# Mutating a minibinder against PTS glucose transporter subunit IIA

The surface covered by the binder was a patch of strands, loops and short helical segments, where exposed hydrophobic side chains lay among polar and charged ones. It belonged to subunit IIA of the PTS glucose transporter from Eubacteriales. All structures and effects on binding described here were inferred by computation, and none was observed experimentally.

Target sequence: MFFGMGKKEIVISSPVSGKVKPVSSLKDKTFSADILGPGIAVAPEGDFVEAPADGKLEQMFETGHAFGMTTADGVELLVHVGLDTVRLKGRHFKKFGKSGDSVKKGDRLIEFDENAIRGEGYDTTVVLVVLNQDRFKGVRFAEEGPIRAGDPLIWVRTK

Starting binder, 64 residues: MSKKKLKEKLKALIKIYLDDFIENGLIDNEDKYEILKEFDEKIDNLSEEELEEFAKKLSEVLKQ

Co-folded model of the target and the binder:
């Protein structure tokens, strides 16, 4: 039955503008082997990370390089800015959200200086991971190529 | 998910959060290896029920 079919997919938007690429292309095995769950990457073209959906900001990491959230629809996400960027000790990151905050799609959560991070030798690719995919029927991602912040990136199919 | 996959996931999550604590001076970097080894051994030795309980407690701690 196709009635209500669109109501069975949860849409998670890109938190950054840039270029979508598969996590399998990343050198970091934690993300590229889907150890934490299915994920997708965006090579950023900008310095701001927006909330990818309405929900609760569960954990804003102290260094400001990553956050965890639960969307209003119950999807648990990790959003990680760059690879190994925790080692920057918060340099080049600014946090706008606090753990426990209620957030709306498009709210600015992190500012990062991409050029400075690259200048210290770090990959700036933004990674999103669905941590609780077992609660859902499936997860699919946008195709490789250009994307703007706020455009659909992840579709999570409900059971 | 399988017990094996859940173990791998929990070890990876602990490392991500531990690295944040270390880089903020909450934990000495000199203790990192020993702490990770202790968690890895604990996770490897938990029964399936204990592993699920550990995962719930870890999630609650990380959401504070």
């Amino acid at each position: 039955m196709f009635f209500g079919m669109g109501k069975k997919e949860i849409v998670i938007s890109s938190p950054v503008s840039g270029k979508v690429k598969p996590v399998s292309s990343l050198k970091d095995k934690t993300f590229s082997a889907d150890i934490l769950g299915p994920g997708i990457a965006v090579a950023p073209e900008g310095d701001f990370v927006e909330a990818p959906a309405d929900g609760k900001l569960e954990q804003m990491f102290e260094t400001g390089h990553a956050f965890g959230m639960t969307t209003a629809d119950g999807v648990e996400l990790l959003v990680h800015v760059g690879l190994d960027t925790v080692r920057l000790k918060g340099r080049h990151f600014k946090k706008f959200g606090k753990s426990g905050d209620s957030v709306k799609k498009g709210d600015r959560l992190i500012e990062f200086d991409e050029n400075a991070i690259r200048g210290e030798g770090y990959d700036t690719t933004v990674v999103l991971v669905v941590l609780n995919q077992d609660r859902f029927k499936g997860v699919r991602f946008a195709e490789e190529g250009p994307i703007r912040a706020g455009d659909p990136l992840i579709w999570v199919r409900t059971k | 998910m399988s017990k094996k996959k859940l173990k791998e996931k929990l070890k990876a999550l602990i490392k991500i959060y531990l690295d944040d604590f270390i880089e903020n001076g909450l934990i000495d970097n000199e203790d990192k290896y020993e702490i990770l080894k202790e968690f890895d051994e604990k996770i490897d030795n938990l029964s399936e029920e204990e592993l699920e309980e550990f995962a719930k407690k870890l999630s609650e701690v990380l959401k504070q």

The binder met the target mainly through its first helix, which ran from the target's Leu36, across Phe61, to Glu62, Thr63 and Val86. The binder's Glu23 formed a salt bridge with the target's Lys89, and Lys63, in the binder's third helix, formed another with the target's Glu76. Each design added one mutation to the baseline, meaning the best design so far, and was compared with it.

## Y17N

In the binder's first helix, Tyr17 lay against the target's Gln59 and Phe61. Replacing it with asparagine was predicted to be severely damaging. No reliable bound pose emerged, probably because a small polar amide could not cover Phe61 as the aromatic ring had.

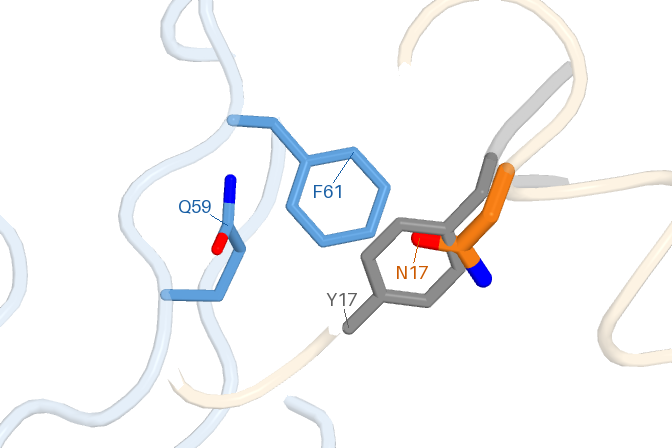
Y17N overlaid on the earlier pose, with the old side chain in gray, the new one in orange, and the target's Gln59 and Phe61 in blue. Dashes in these pictures mark polar contacts in a single prediction; the discussion ignores those that don't recur across predictions.

## A12S

The binder's Ala12, also in the first helix, only grazed the target's Thr30, Ile35 and Leu36. Serine added just a hydroxyl, and the predicted effect was highly damaging. The binder could no longer be placed with confidence. Such light contacts did not explain the loss, although a hydroxyl may have been costly to shield from water beside hydrophobic side chains.

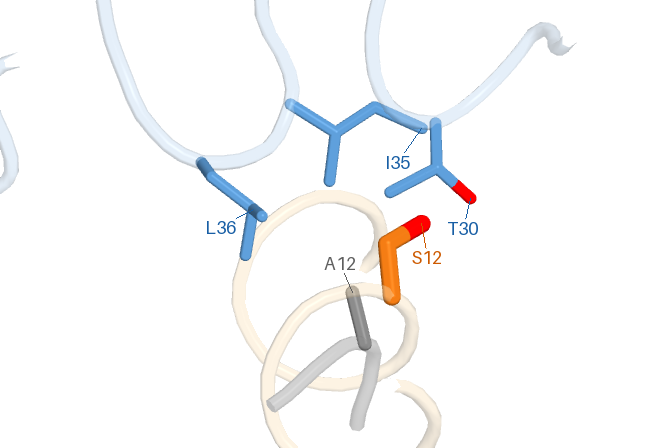
A12S overlaid on the earlier pose, beside the target's Thr30, Ile35 and Leu36.

## E8I

Isoleucine replaced the binder's Glu8, a first-helix residue that brushed the target's Ile35. The mutation was predicted to be tolerated, with no real gain, and was not kept. Ile8 packed against Ile35, and the binder's Asn24 gained a hydrogen bond to the target's Thr63. Extra hydrophobic contact at this edge seemed to be worth little.

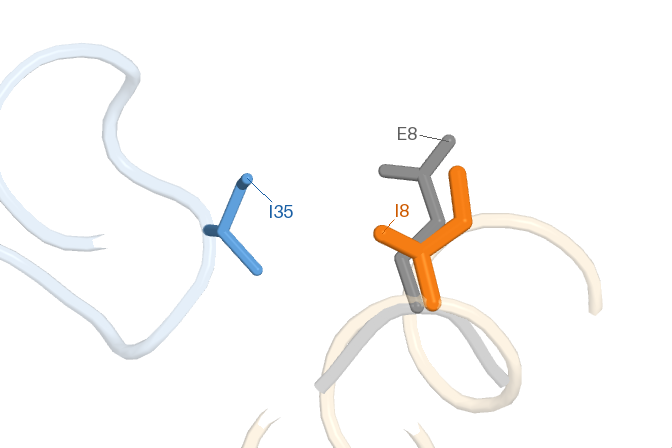
E8I next to the target's Ile35.

## D20R

Asp20, in the binder's first helix, rested on the target's Phe61 and Glu62, and hydrogen-bonded to the backbone of Glu62 and Thr63 and to the Thr63 side chain. Arginine here was predicted to be strongly damaging, and it gave no dependable pose. A long, positive hydrogen-bond donor was probably a poor substitute for a compact acceptor at this loop.

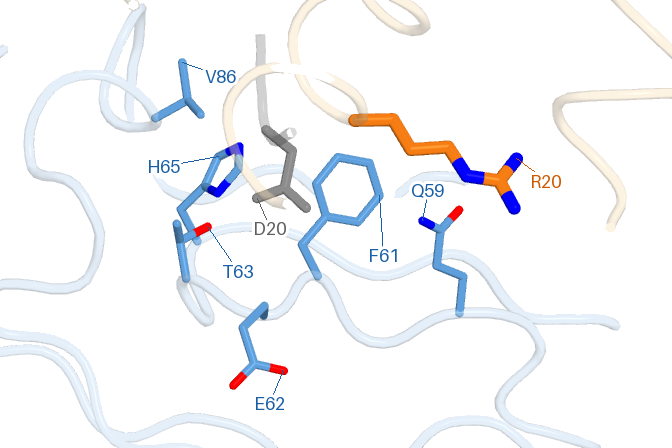
D20R with the target's Phe61, Glu62, Thr63 and their neighbours.

## D20T

This design put threonine in place of the binder's Asp20, against the target's loop at Glu62 and Thr63. The prediction was again very damaging, with the binding mode left uncertain. Threonine can form hydrogen bonds, but its lone hydroxyl presumably could not reproduce those of a carboxylate.

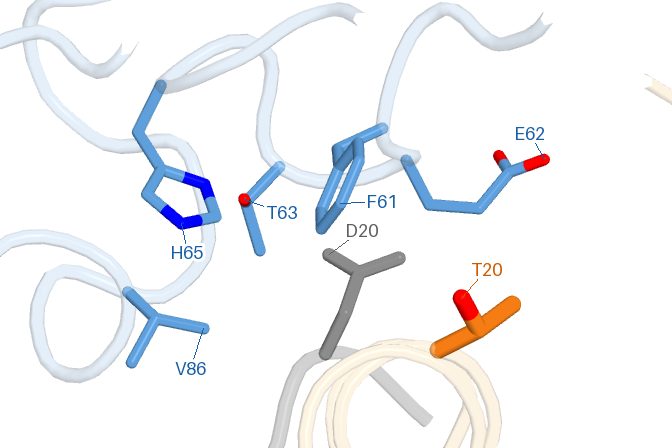
D20T overlaid on the earlier pose, near the target's Phe61, Glu62 and Thr63.

## I16A

From the binder's first helix, Ile16 spanned the target's Leu36 and Phe61. Trimming it to alanine was predicted to be severely damaging. No convincing complex was found, and the likely cause was a gap over the hydrophobic centre of the site, which a methyl group could not fill.

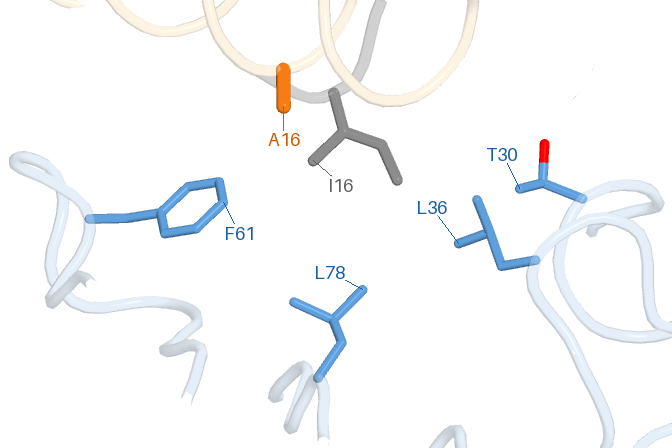
I16A overlaid on the earlier pose, among the target's Thr30, Leu36, Phe61 and Leu78.

## N45G

Asn45, in the binder's second helix, had no lasting contact with the target. Its mutation to glycine was predicted to be advantageous, and this design became the baseline. Gly45 also stayed clear of the target, while the binder's Asn24 gained a hydrogen bond to the target's Thr63. That bond had appeared with E8I to no benefit, so the contacts did not account for the gain. Glycine may have eased the local backbone geometry.

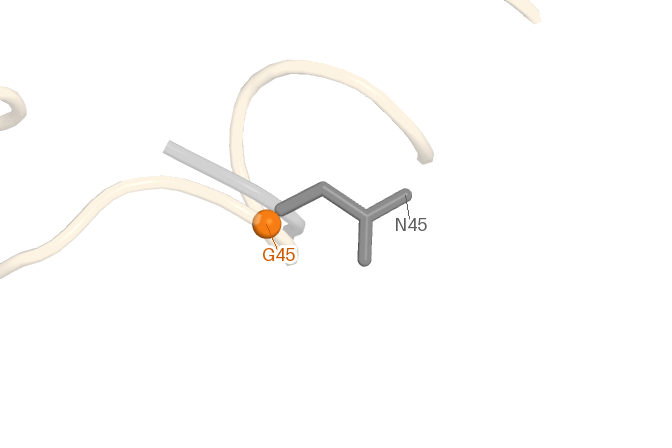
N45G, with no target residue close enough to be drawn.

## L26K

Lysine replaced the binder's Leu26, which sat in the loop after the first helix and skimmed the target's Glu62. Predicted to be tolerated but no better, the mutation was left behind. Lys26 found no stable partner despite the nearby negative charge, perhaps because it remained in solvent. Elsewhere, the binder's Ala12 settled against the target's Leu36, and the binder's Asn24 lost its bond to the target's Thr63.

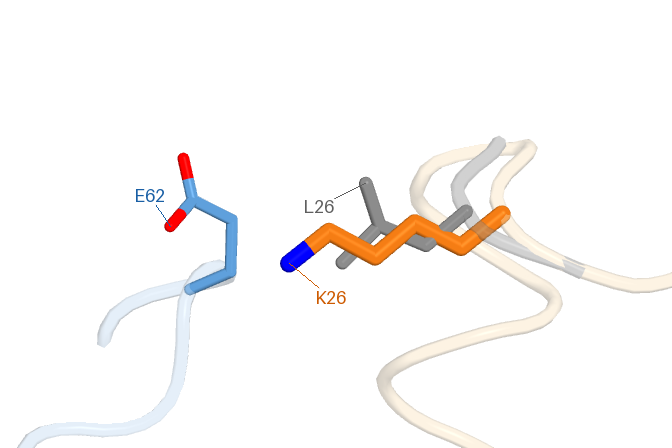
L26K beside the target's Glu62.

## N24S

Near the end of the binder's first helix, Asn24 touched the target's Glu62 and hydrogen-bonded to Thr63. Serine in its place was predicted to be highly advantageous, and it joined N45G in the baseline. Ser24 kept the Glu62 contact without the Thr63 bond, and the binder's Leu26 now packed against Glu62 as well. The smaller side chain may have let the adjoining binder loop sit closer to the target.

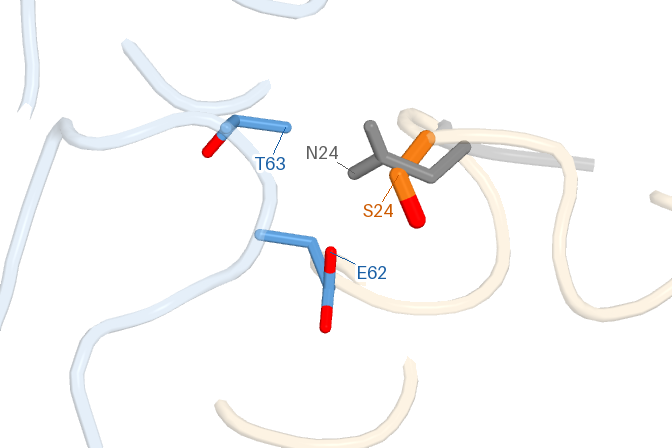
N24S with the target's Glu62 and Thr63.

## K9Q

The binder's Lys9 reached from the first helix across the target's Leu36 to hydrogen-bond with the backbone of Leu131. Changing it to glutamine was predicted to be strongly damaging. The design had no trustworthy pose. Glutamine, shorter and uncharged, probably could not both cover the leucine and reach the backbone beyond it.

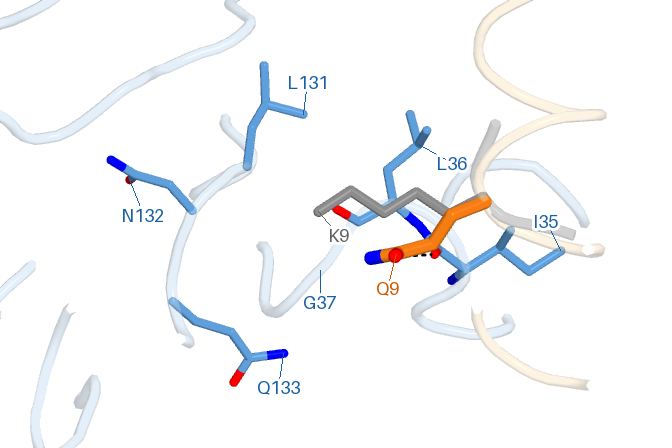
K9Q with the target's Ile35, Leu36, Leu131 and adjacent residues.

## K4E

This mutation reversed the charge of Lys4, which lay early in the binder's first helix and made no persistent target contact. Glutamate was predicted to be tolerated, with essentially no change, so the baseline stood. Glu4 did not engage the target either, suggesting that charge mattered little here.

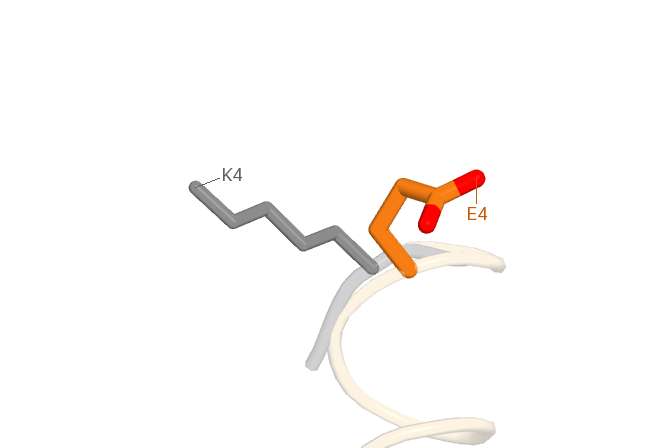
K4E, with no target residue within drawing distance.

## D20L

Leucine offered a similar branched shape in place of the binder's Asp20, which touched the target's Phe61 and bonded to Glu62 and Thr63. The exchange was predicted to be highly damaging and left the complex poorly defined. Having no polar atoms, the new side chain would probably have covered the target's backbone groups without satisfying them.

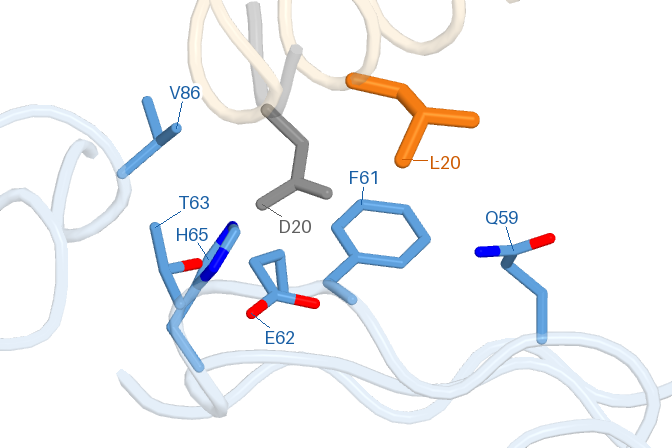
D20L facing the target's Phe61, Glu62 and Thr63.

## L62H

In the binder's third helix, Leu62 made only glancing contact with the target's Glu58 and Gln59. Histidine at this position was predicted to be severely damaging, and the binder's placement became unreliable. The interface contacts offered little explanation. Leucine may instead have helped hold the binder's helices together, a role that would suit a polar ring less well.

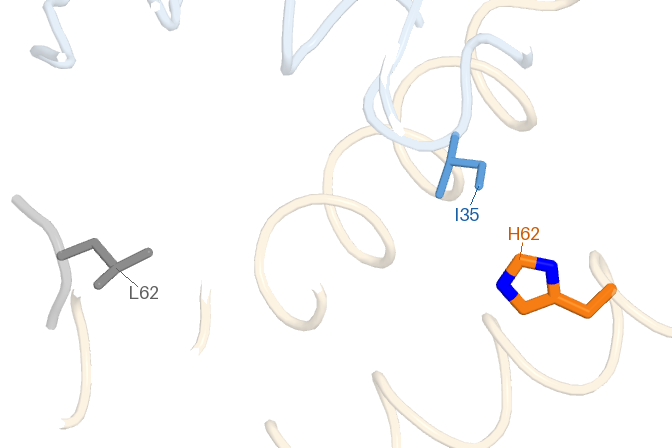
L62H overlaid on the earlier pose, with the target's Ile35.

## D19R

The binder's Asp19, which leaned on the target's Val86 from the first helix, became arginine. A strongly damaging effect was predicted, with no credible pose. Arginine may have been too bulky beside Val86, or its charge ill suited to the target's nearby His65 and His80. One substitution could not separate these possibilities.

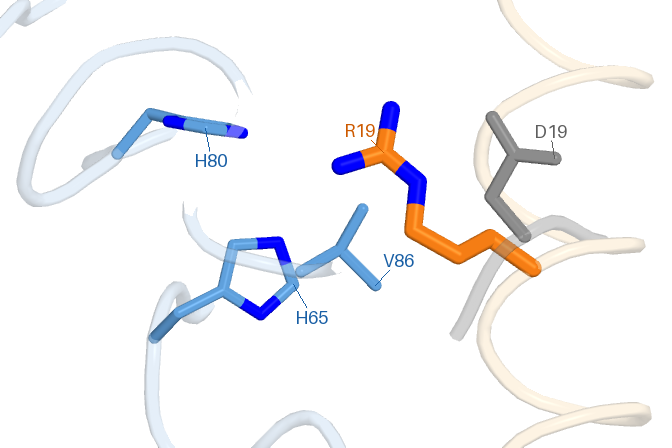
D19R overlaid on the earlier pose, near the target's His65, His80 and Val86.

## D20S

Serine replaced the binder's Asp20, the hydrogen-bond partner of the target's Glu62 and Thr63. It was predicted to be very damaging, and no bound arrangement could be trusted. Serine was unlikely to crowd the site, which pointed to lost carboxylate interactions as the cause.

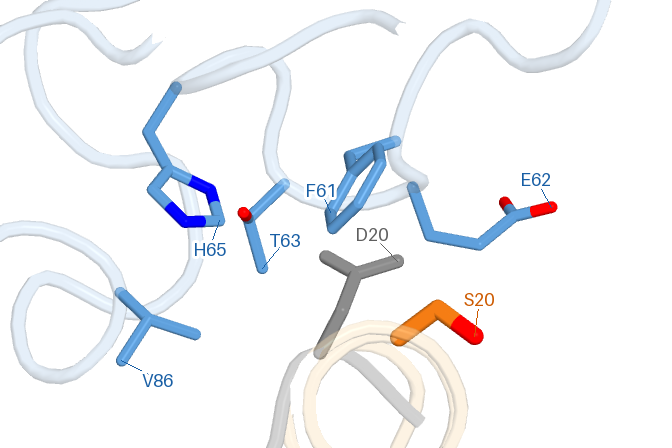
D20S overlaid on the earlier pose, beside the target's Phe61, Glu62 and Thr63.

## D20W

Tryptophan brought a large aromatic ring to where the binder's Asp20 met the target's Phe61, Glu62 and Thr63. This mutation was predicted to be severely damaging. The model gave no secure pose, and any stacking on Phe61 apparently could not offset the added bulk and missing hydrogen bonds.

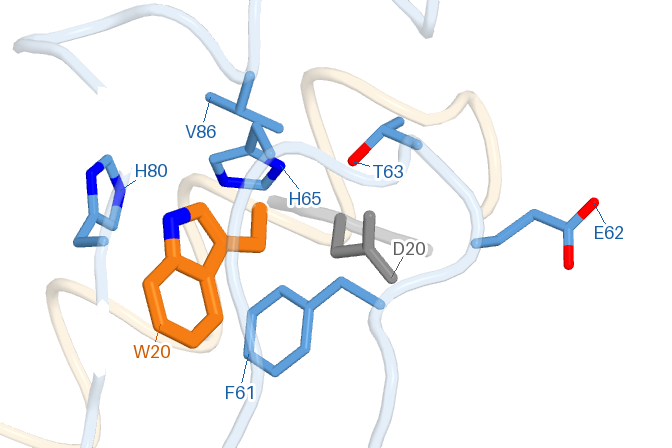
D20W among the target's Phe61, Glu62, Thr63, His65, His80 and Val86.

## M1I

In the baseline, the binder's N-terminal Met1 only lightly touched the target's Asp134. Isoleucine there was predicted to be tolerated, a neutral result that was not carried forward. Ile1 packed against Asp134, but a contact from a probably mobile chain end seemed to add little.

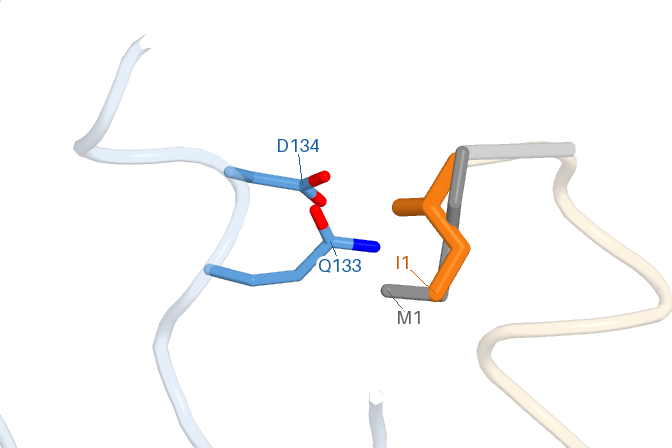
M1I beside the target's Gln133 and Asp134.

## D20E

Glutamate kept the charge of the binder's Asp20 while lengthening the side chain that bonded to the target's Glu62 and Thr63. Even this was predicted to be highly damaging. Glu20 still lay against Phe61 and Glu62 and bonded to the Glu62 backbone and Thr63 side chain, but the bond to the Thr63 backbone was gone. The binder's Leu26 also lost its packing against the target's Glu62, while its Ala12 gained contact with the target's Leu36. The extra methylene probably shifted the carboxylate and the helix, implying that length mattered as well as charge.

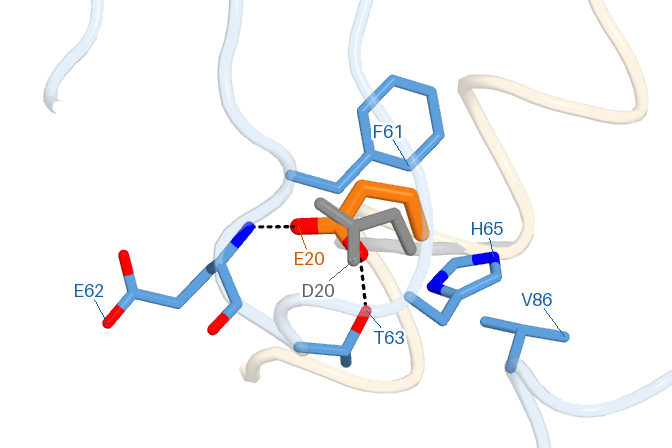
D20E with the target's Phe61, Glu62, Thr63, His65 and Val86.

## D20K

Lysine placed a flexible, positive side chain where the binder's Asp20 bonded to the target's Glu62 and Thr63. The predicted effect was strongly damaging, and the pose was left in doubt. An ammonium group cannot accept hydrogen bonds from backbone amides, which probably explained the poor fit.

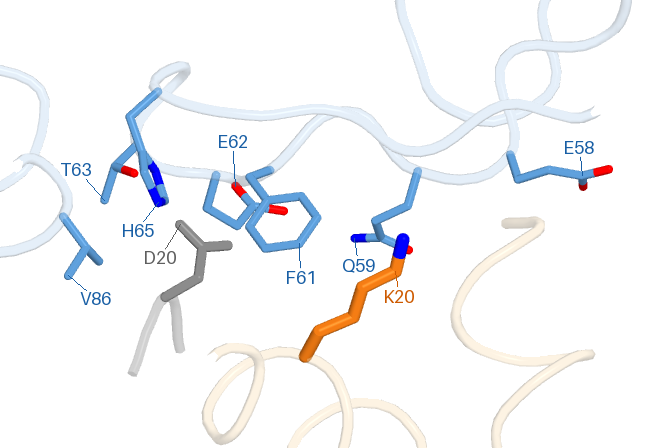
D20K overlaid on the earlier pose, with the target's Phe61, Glu62, Thr63 and surrounding residues.

## N45G and N24S together

The best design carried N45G and N24S. It was predicted to be far better than the starting binder, and its interface was modelled with confidence.

Final binder: MSKKKLKEKLKALIKIYLDDFIESGLIDNEDKYEILKEFDEKIDGLSEEELEEFAKKLSEVLKQ

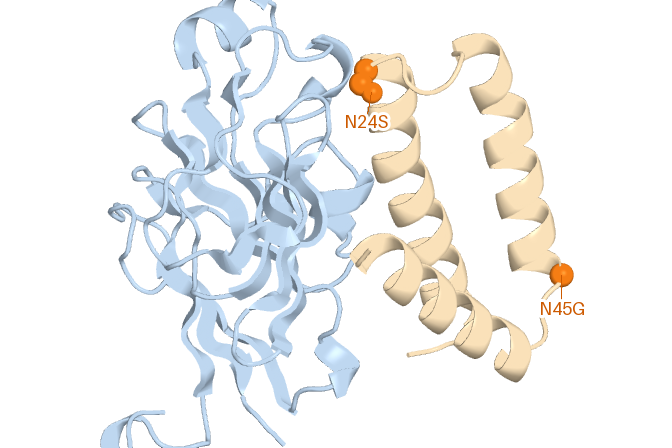
The final complex, with the target in pale blue, the binder in pale orange and the side chains that differ from the start as orange spheres.

## What the target wanted from a binder

The predictions favored a helix with substantial hydrophobic side chains over the target's Leu36 and Phe61. The binder's Ile16 and aromatic Tyr17 both suffered when replaced by smaller residues, and its Lys9 appeared to need the reach to bond with the target's Leu131 backbone. The binder's Leu13 and the salt bridges from its Glu23 and Lys63 persisted in the final interface, but their importance went untested.

The best-supported preference was for aspartate at binder position 20, facing the backbone of the target's Glu62 and Thr63. Positive, hydrophobic and small polar replacements all fared far worse, as did glutamate. Nearby, the predictions favored serine over asparagine at binder position 24, and away from the interface they favored glycine at position 45.

They also argued against serine at binder position 12, arginine at 19 and histidine at 62, so light contact did not mean that a position was free to vary. Binder positions 1, 4, 8 and 26 each tolerated the one mutation tried, without a predicted gain in binding.